The starting design was an antibody Fv that lay across a largely helical surface of a tail assembly chaperone from Bacillaceae, touching it with loops from both chains. All structures and binding outcomes described here were computed, and none was measured.

Target sequence: MNIIDLDLLVSEPIQFKIGGEVFETPSSPSTQLVLQMVAIENKVKKAKNAEEQIHLLAEMVSLLLSQGERKVTIDEVLEKFSPVQMKKVVEVYQQKMTEINTNPN

Starting design: VH: QVQLQESGAGLVKPSETLSLTCGVAGGSDTSRPQSWIRQPPGKGLEWIGEIVGDWWISYNPSLKSRVTISVDTSKSQFSLKLSSVTAADTAVYYCARLDYDDESDEYRSYWGQGTLVTVSS VL: DIQMTQSPSILSASVGDRVTITCRASQSIGSYLAWYQQKPGKAPTLVIYDATKLQSGVPSRFSGTESGTEFTLTISSLQPDDFATYYCQQSFDFSFTFGQGTKLEIK

Predicted starting complex, target first:
Amino acid sequence: MNIIDLDLLVSEPIQFKIGGEVFETPSSPSTQLVLQMVAIENKVKKAKNAEEQIHLLAEMVSLLLSQGERKVTIDEVLEKFSPVQMKKVVEVYQQKMTEINTNPN
Amino acid sequence: QVQLQESGAGLVKPSETLSLTCGVAGGSDTSRPQSWIRQPPGKGLEWIGEIVGDWWISYNPSLKSRVTISVDTSKSQFSLKLSSVTAADTAVYYCARLDYDDESDEYRSYWGQGTLVTVSS
Amino acid sequence: DIQMTQSPSILSASVGDRVTITCRASQSIGSYLAWYQQKPGKAPTLVIYDATKLQSGVPSRFSGTESGTEFTLTISSLQPDDFATYYCQQSFDFSFTFGQGTKLEIK
Repeated sequence: MNIIDLDLLVSEPIQFKIGGEVFETPSSPSTQLVLQMVAIENKVKKAKNAEEQIHLLAEMVSLLLSQGERKVTIDEVLEKFSPVQMKKVVEVYQQKMTEINTNPN
Repeated sequence: QVQLQESGAGLVKPSETLSLTCGVAGGSDTSRPQSWIRQPPGKGLEWIGEIVGDWWISYNPSLKSRVTISVDTSKSQFSLKLSSVTAADTAVYYCARLDYDDESDEYRSYWGQGTLVTVSS
Repeated sequence: DIQMTQSPSILSASVGDRVTITCRASQSIGSYLAWYQQKPGKAPTLVIYDATKLQSGVPSRFSGTESGTEFTLTISSLQPDDFATYYCQQSFDFSFTFGQGTKLEIK
């Protein structure tokens, strides 16, 4: 029986430095991560105001930065990161996924 | 009542950038999901991308290297740019918006009337 | 990328017929599926969202079902206004893929 090495499909993780701390998140999201991101997006579709939008943005950042051993709470994100930083985390993650998906193989 | 209207050049030369704007009338919050869809003449619908709020943007993987969607909240508008166009990008382009009413737990989908963009050498 | 396969591509039917249009997803998408109706020269309009929920203002003769990766749109008694092209669209994975469409035309 041949072993199929699926680890060869894994790209390098994405690293973010915020407040002197480095957070790592996978560039190839697991199915569970995708489901959690979809759940947040569905909440965003229902958000009524800017405050709800900021909380959902913080929830997404908390999710993305918690994919390693370091777990980052929503409250910690809201306390320590600016809205610009939070938006940049999401933007970079989406761009990195897009670059990986558009590259042949 | 929300109304959407596409605007922009109807003729674009190959290799140039297609640029469209969707005006959103009716006092609409630009933080709602807003998207671009296209339909080549005689063919089916193709989703181009979506922006939710000003921070969540998704693109069709087959187009993502060439597409940019942005929102201008001060003008209640959102925009599409598609770079390096070819004849294959000739289509009717629609903008669309999805509202949600939590009292009825219902979505409402709004579409512009569509605008034909022709890519011609 | 999640592929959505509609069948049939063309469906000929008469007023009063019960018709069913099928859309199959290439993988599980939960209930994140919508059905749109499009008449010639017009923008699409939403008929069904969340696989089975009827959009407000759409006649009750329209219904949607889901079973695994297979989704259906059914019109229980076809009316003249229902002749149009129908598209399914998934919203599960941020690619928002449409099916290729089903043209429902008068027999």

Binder residues carry the prefix H: (heavy chain) or L: (light chain) and are numbered sequentially along each chain; target residues have no prefix.

In CDR-H2, H:Trp55 lay against a nonpolar patch formed by Val44, Leu56, Leu57, Met60 and Val90, with H:Trp56 alongside. H:Asp54 and H:Asp102 formed salt bridges with Lys87 and Lys48, respectively, while H:Glu50 sat near the like-charged Glu41. Light-chain aromatics rested on the helix between Leu35 and Asn42. Each trial applied mutations to the best design so far, the template, and was judged against it.

In trial 1, H:Trp55Asn was predicted to weaken the interface greatly. The tryptophan had covered the nonpolar patch, touched Lys87 and hydrogen-bonded to Gln53. The variant could not be placed reliably on the target, probably because a small amide cannot replace so broad a surface.

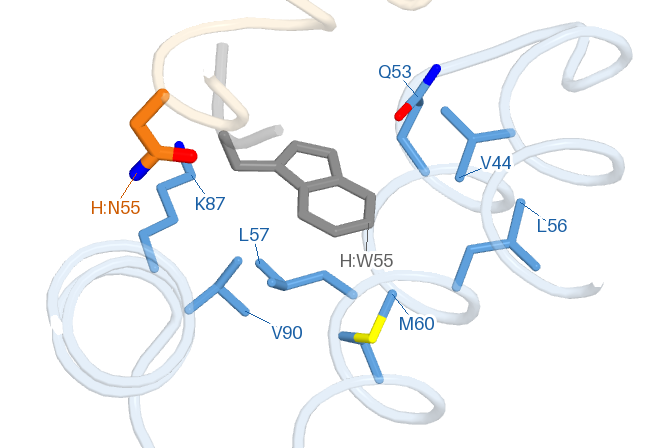
H:Trp55Asn overlaid on the template's pose near Val44, Gln53, Leu57 and Met60, with the old side chain gray, the new one orange and target residues blue. Dashes in these pictures mark polar contacts in a single prediction; only those that persist from model to model count as bonds in the text.

Trial 2 made H:Trp56Ala/H:Tyr107Asp, and the computed consequence was a large loss of binding. H:Trp56 had spanned Met37, Glu41, Met60, Val90 and Gln94, whereas H:Tyr107 had only grazed Lys45 and Lys46. No dependable pose emerged. Removal of the indole seemed the likelier cause, although the two effects were not separated.

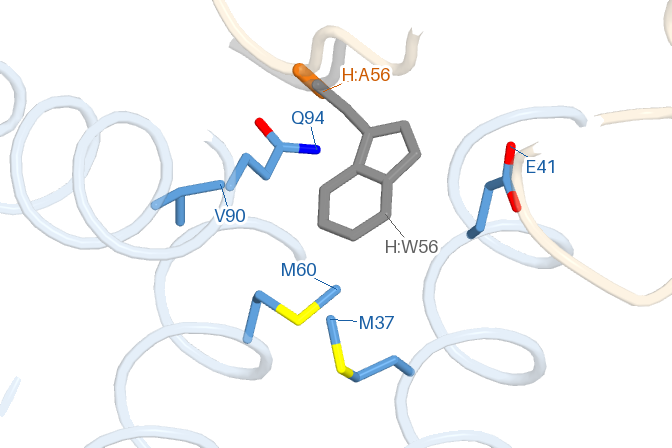
H:Trp56Ala overlaid on the template's pose, with Met37, Glu41, Met60, Val90 and Gln94.

The H:Trp55Tyr variant of trial 3 was modelled as engaging the target far less strongly than the template. Its position on the target was again uncertain. Aromatic character alone thus appeared insufficient, perhaps because the smaller phenol could not reproduce the indole's fit to the patch and its bond to Gln53.

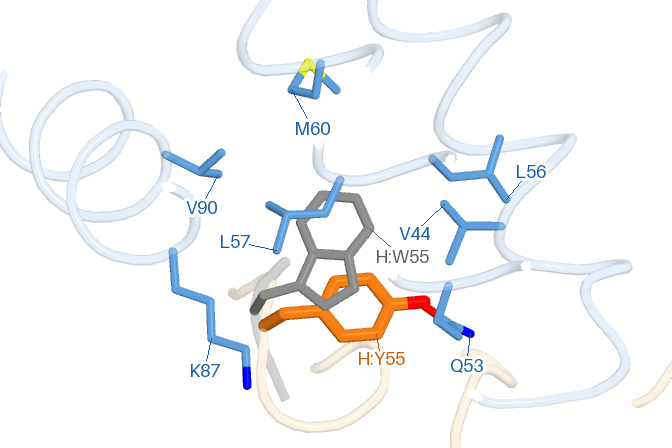
H:Trp55Tyr overlaid on the template's pose, with Val44, Gln53, Leu57 and Met60.

Trial 4 predicted that H:Trp56His would compromise binding. Histidine retained a ring but offered less nonpolar surface to Met37, Met60 and Val90. This was a plausible cause, though the pose was too uncertain to assign new contacts.

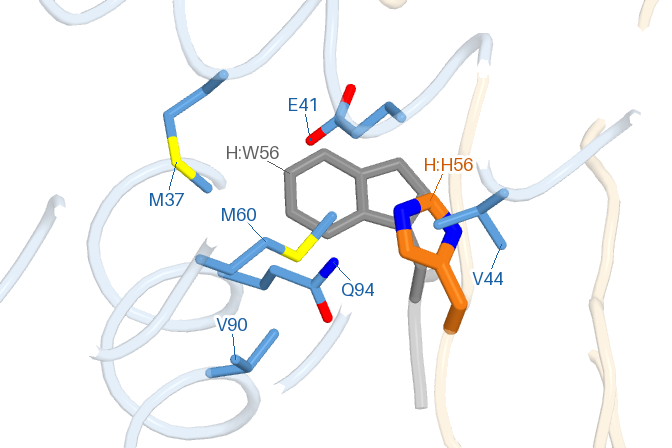
H:Trp56His among Met37, Glu41, Val44, Met60, Val90 and Gln94.

With H:Tyr107Glu/L:Tyr32Asn in trial 5, the binder was expected to fall far short of the template. H:Tyr107 had been marginal, but L:Tyr32 had rested against Val38 and Asn42 and hydrogen-bonded to the latter. Losing that ring may have mattered more, but the double mutant gave no trustworthy structure to consult.

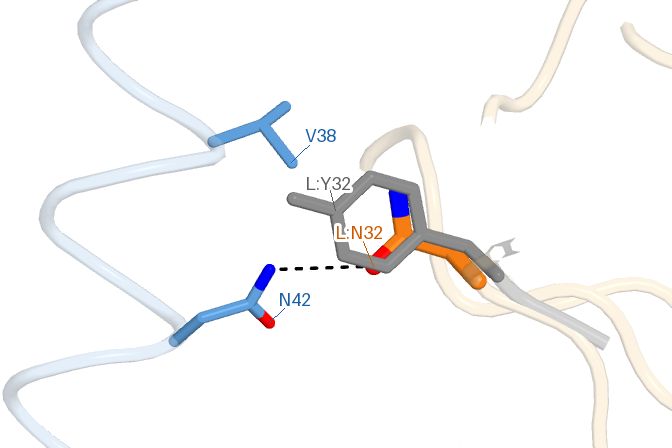
L:Tyr32Asn beside Val38 and Asn42.

In trial 6, H:Val52Ile/L:Asp93Leu was predicted to strengthen the interface greatly. L:Asp93 had made no stable contact, whereas the leucine met Met37, Val38 and Met97 and hydrogen-bonded through its backbone to Glu41. H:Ile52 kept the contact with Val44 and also reached Gln53. The binder shifted, ending the close approach of H:Glu50 to Glu41, while H:Trp55 gave up Val44 and its bond to Gln53. Leucine probably suited this nonpolar, locally acidic surface better than a carboxylate, but neither mutation was tested alone. Both entered the template.

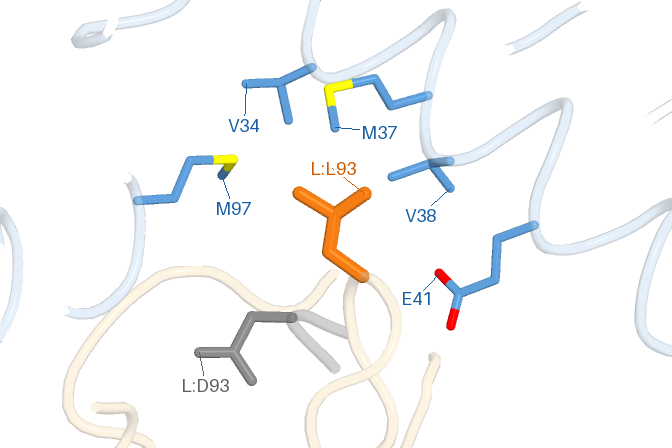
L:Asp93Leu with Val34, Met37, Val38, Glu41 and Met97, the old binder overlaid on the new pose.

Trial 7 made L:Phe94Leu, with a computed loss of binding. Phenylalanine had lain against Glu41 and Val44 and made a backbone hydrogen bond to Glu41. Leucine kept only the packing against Glu41, suggesting that the ring's reach and shape mattered as well as its hydrophobicity.

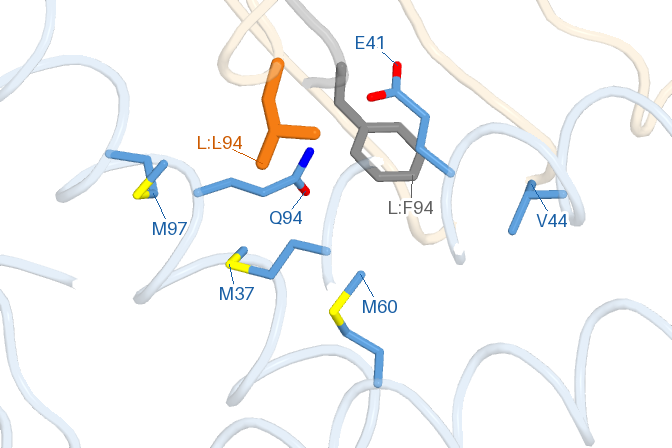
L:Phe94Leu near Met37, Glu41, Val44 and Met60.

The H:Tyr100Glu/L:Ser91Asp variant of trial 8 bound less strongly than the template in the model. L:Asp91 formed a salt bridge with Lys45, which serine had scarcely reached, but H:Glu100 lost the tyrosine's contact with Lys46. The new ion pair apparently did not repay the lost packing or the cost of stripping water from charged groups.

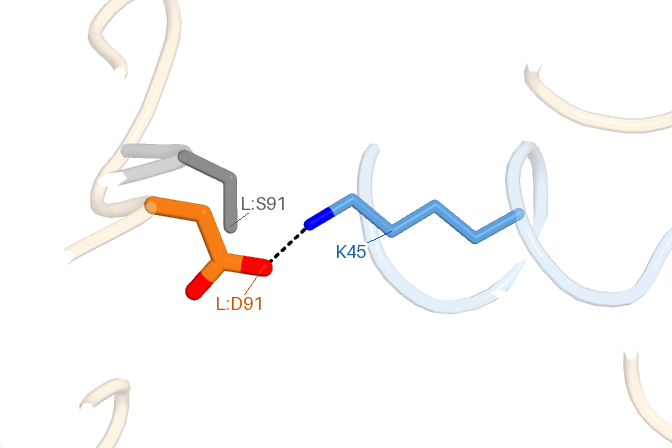
L:Ser91Asp beside Lys45.

Trial 9 predicted that H:Arg32Phe would leave binding essentially unchanged. Arginine's hydrogen bonds to the backbone of Lys45 and Ala47 gave way to packing of the ring against Lys48, in a target loop. One kind of interaction seemed to compensate for the other, and the template kept its arginine.

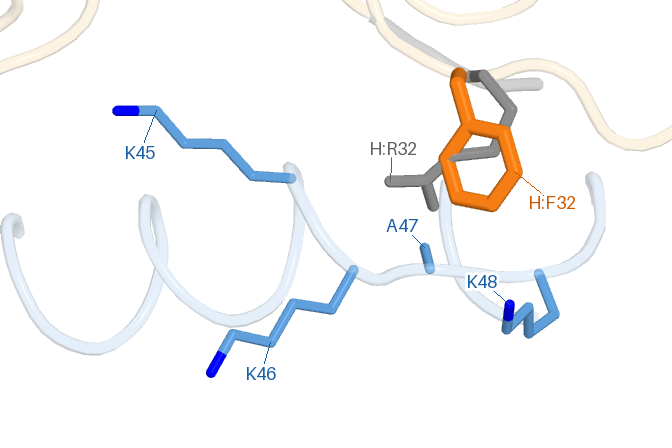
H:Arg32Phe alongside Lys45, Lys46, Ala47 and Lys48.

With L:Tyr32Asn/L:Phe94Ser in trial 10, predicted binding fell far below that of the template. L:Asn32 only brushed Val38 and Asn42. L:Ser94 kept the backbone bond to Glu41 and added one from its side chain, but lost the packing on Glu41 and Val44. Small polar groups seemed poor substitutes for this pair of rings.

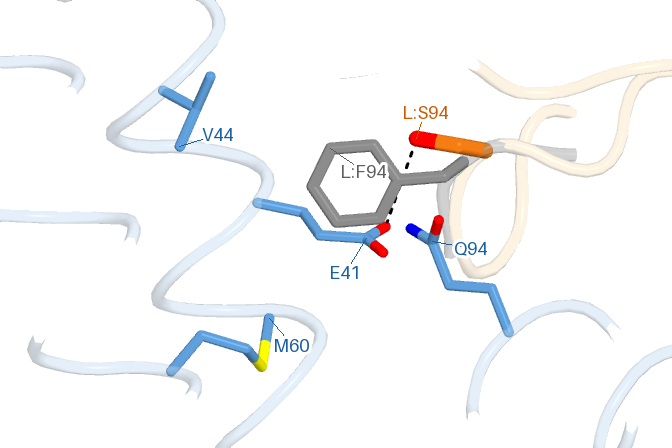
L:Phe94Ser with Glu41, Val44, Met60 and Gln94.

In trial 11, H:Ile52Val/L:Phe94Gly greatly weakened the modelled interface. The restored valine touched Val44 but no longer Gln53, and glycine kept only a faint contact with Glu41. Both mutations removed nonpolar bulk, and this trial could not divide the loss between them.

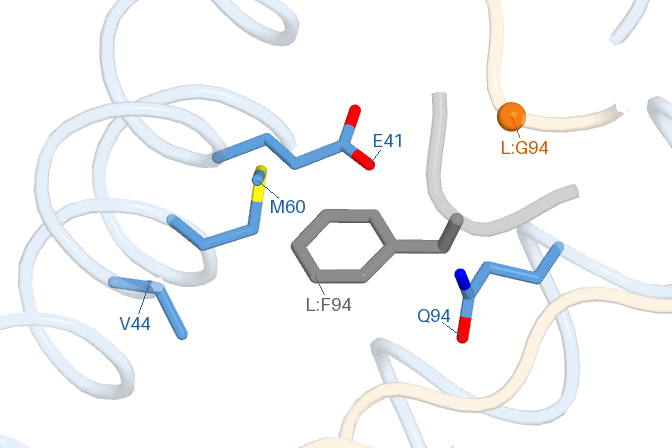
L:Phe94Gly with Glu41, Val44, Met60 and Gln94.

Trial 12 made L:Phe94Gly alone, and the computed result was again a large loss. Glycine held no lasting contact, the binder shifted, and H:Glu50 once more approached Glu41. Removing the ring therefore sufficed, possibly because it had both filled space against the target and steadied CDR-L3.

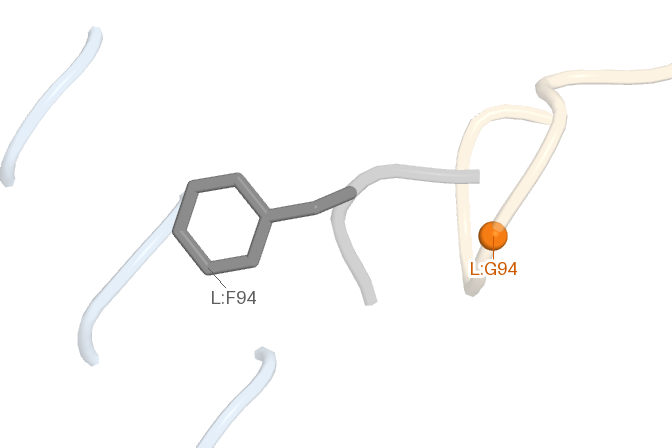
L:Phe94Gly, the old binder overlaid on the new pose, with no target residue close enough to draw.

The L:Gly30Leu variant of trial 13 was predicted to engage the target more strongly than the template. Glycine had made no steady contact, whereas leucine reached Val38, plausibly extending the nonpolar cover of that helix. A hydrogen bond also appeared between the backbones of L:Asp1 and Thr98. The mutation was carried forward.

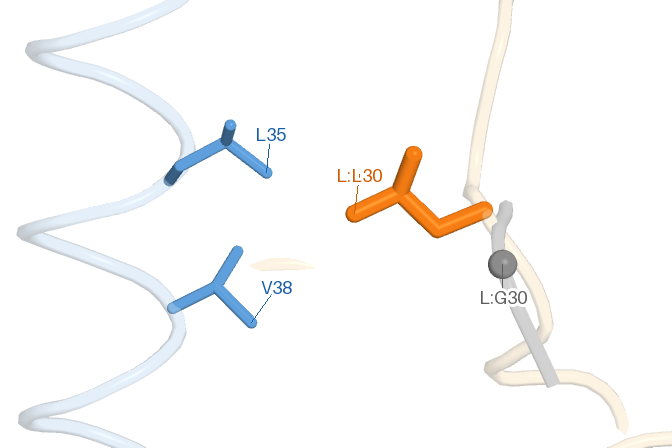
L:Gly30Leu beside Leu35 and Val38.

Trial 14 predicted that L:Phe96Ala would improve binding. Neither side chain touched the target consistently, so direct contacts did not explain the gain. Elsewhere, L:Phe94 reached Met60 and the backbone of L:Ser91 bonded to Lys45, while the L:Asp1 bond and some contacts of H:Trp56 with Gln53 disappeared. The smaller residue may have let CDR-L3 settle differently. This variant became the template.

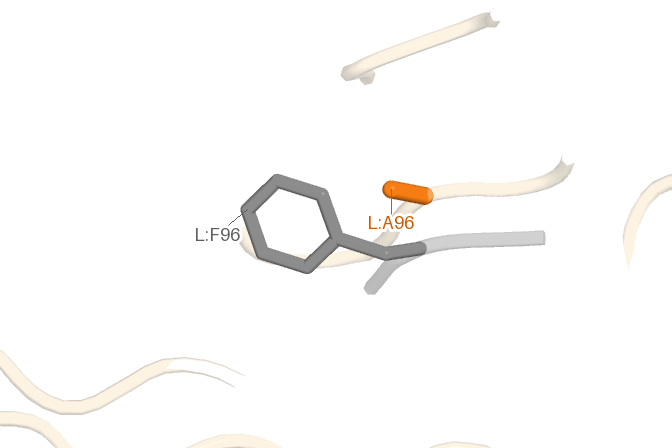
L:Phe96Ala, with no target residue close enough to draw.

With L:Ser91His/L:Phe94Lys in trial 15, the binder was expected to underperform the template. Both positions kept their backbone hydrogen bonds. Lysine touched and hydrogen-bonded to Gln94 but gave up the ring's packing against Glu41, Val44 and Met60. That fitted the earlier losses at L:Phe94, although histidine may have contributed.

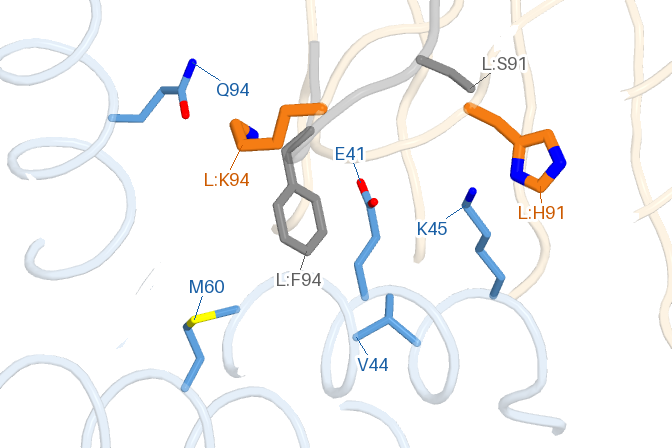
L:Ser91His/L:Phe94Lys with Glu41, Val44, Lys45, Met60 and Gln94.

In trial 16, H:Tyr100Glu was predicted to weaken the interface. Glutamate lay against Lys46, as tyrosine had, but formed no salt bridge, and the one between H:Asp54 and Lys87 was lost. A ring probably suited the lysine's hydrocarbon stem better than a carboxylate did, in keeping with trial 8.

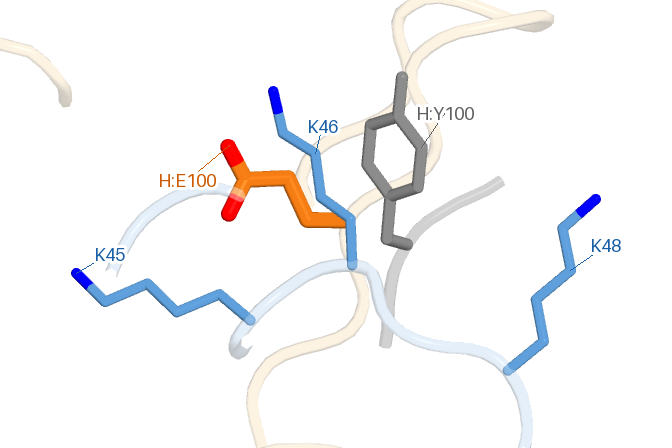
H:Tyr100Glu near Lys45, Lys46 and Lys48.

The best design was that of trial 14, carrying H:Val52Ile/L:Gly30Leu/L:Asp93Leu/L:Phe96Ala. Its predicted binding was far better than that of the starting design, and its interface was modelled with confidence.

Final design: VH: QVQLQESGAGLVKPSETLSLTCGVAGGSDTSRPQSWIRQPPGKGLEWIGEIIGDWWISYNPSLKSRVTISVDTSKSQFSLKLSSVTAADTAVYYCARLDYDDESDEYRSYWGQGTLVTVSS VL: DIQMTQSPSILSASVGDRVTITCRASQSILSYLAWYQQKPGKAPTLVIYDATKLQSGVPSRFSGTESGTEFTLTISSLQPDDFATYYCQQSFLFSATFGQGTKLEIK

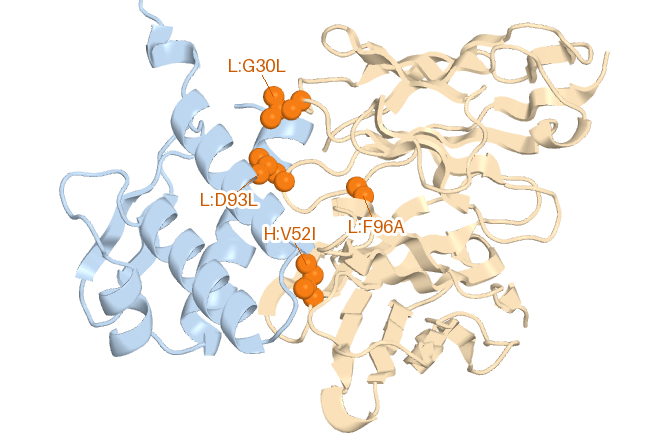
The whole final complex, with the target pale blue, the binder pale orange and side chains that differ from the start as orange spheres.

For this target, the predictions favored large aromatic side chains at the center of the interface: H:Trp55, H:Trp56 and L:Phe94. In the final pose, H:Trp56 covered the patch of Val44, Leu56, Leu57, Met60 and Val90, H:Trp55 had moved to Gln53 and Ile54, and L:Phe94 lay against Glu41, Val44 and Met60. Every replacement tried at these positions lowered predicted binding, although the tryptophans were tested only in the starting pose.

Around this center, the predictions favored leucine at L:30 against Val38, tyrosine at H:100 against Lys46, and a small residue at L:96. They also favored the pairing of L:Leu93, on Met37 and Val38, with H:Ile52, on Gln53. L:Tyr32 seemed worth keeping, though it was changed only in double mutants, while H:Arg32 tolerated phenylalanine. The changes to avoid were exchanges of contacting rings for smaller, polar or charged side chains, which fared worse in the models even when the variant gained a hydrogen bond or salt bridge.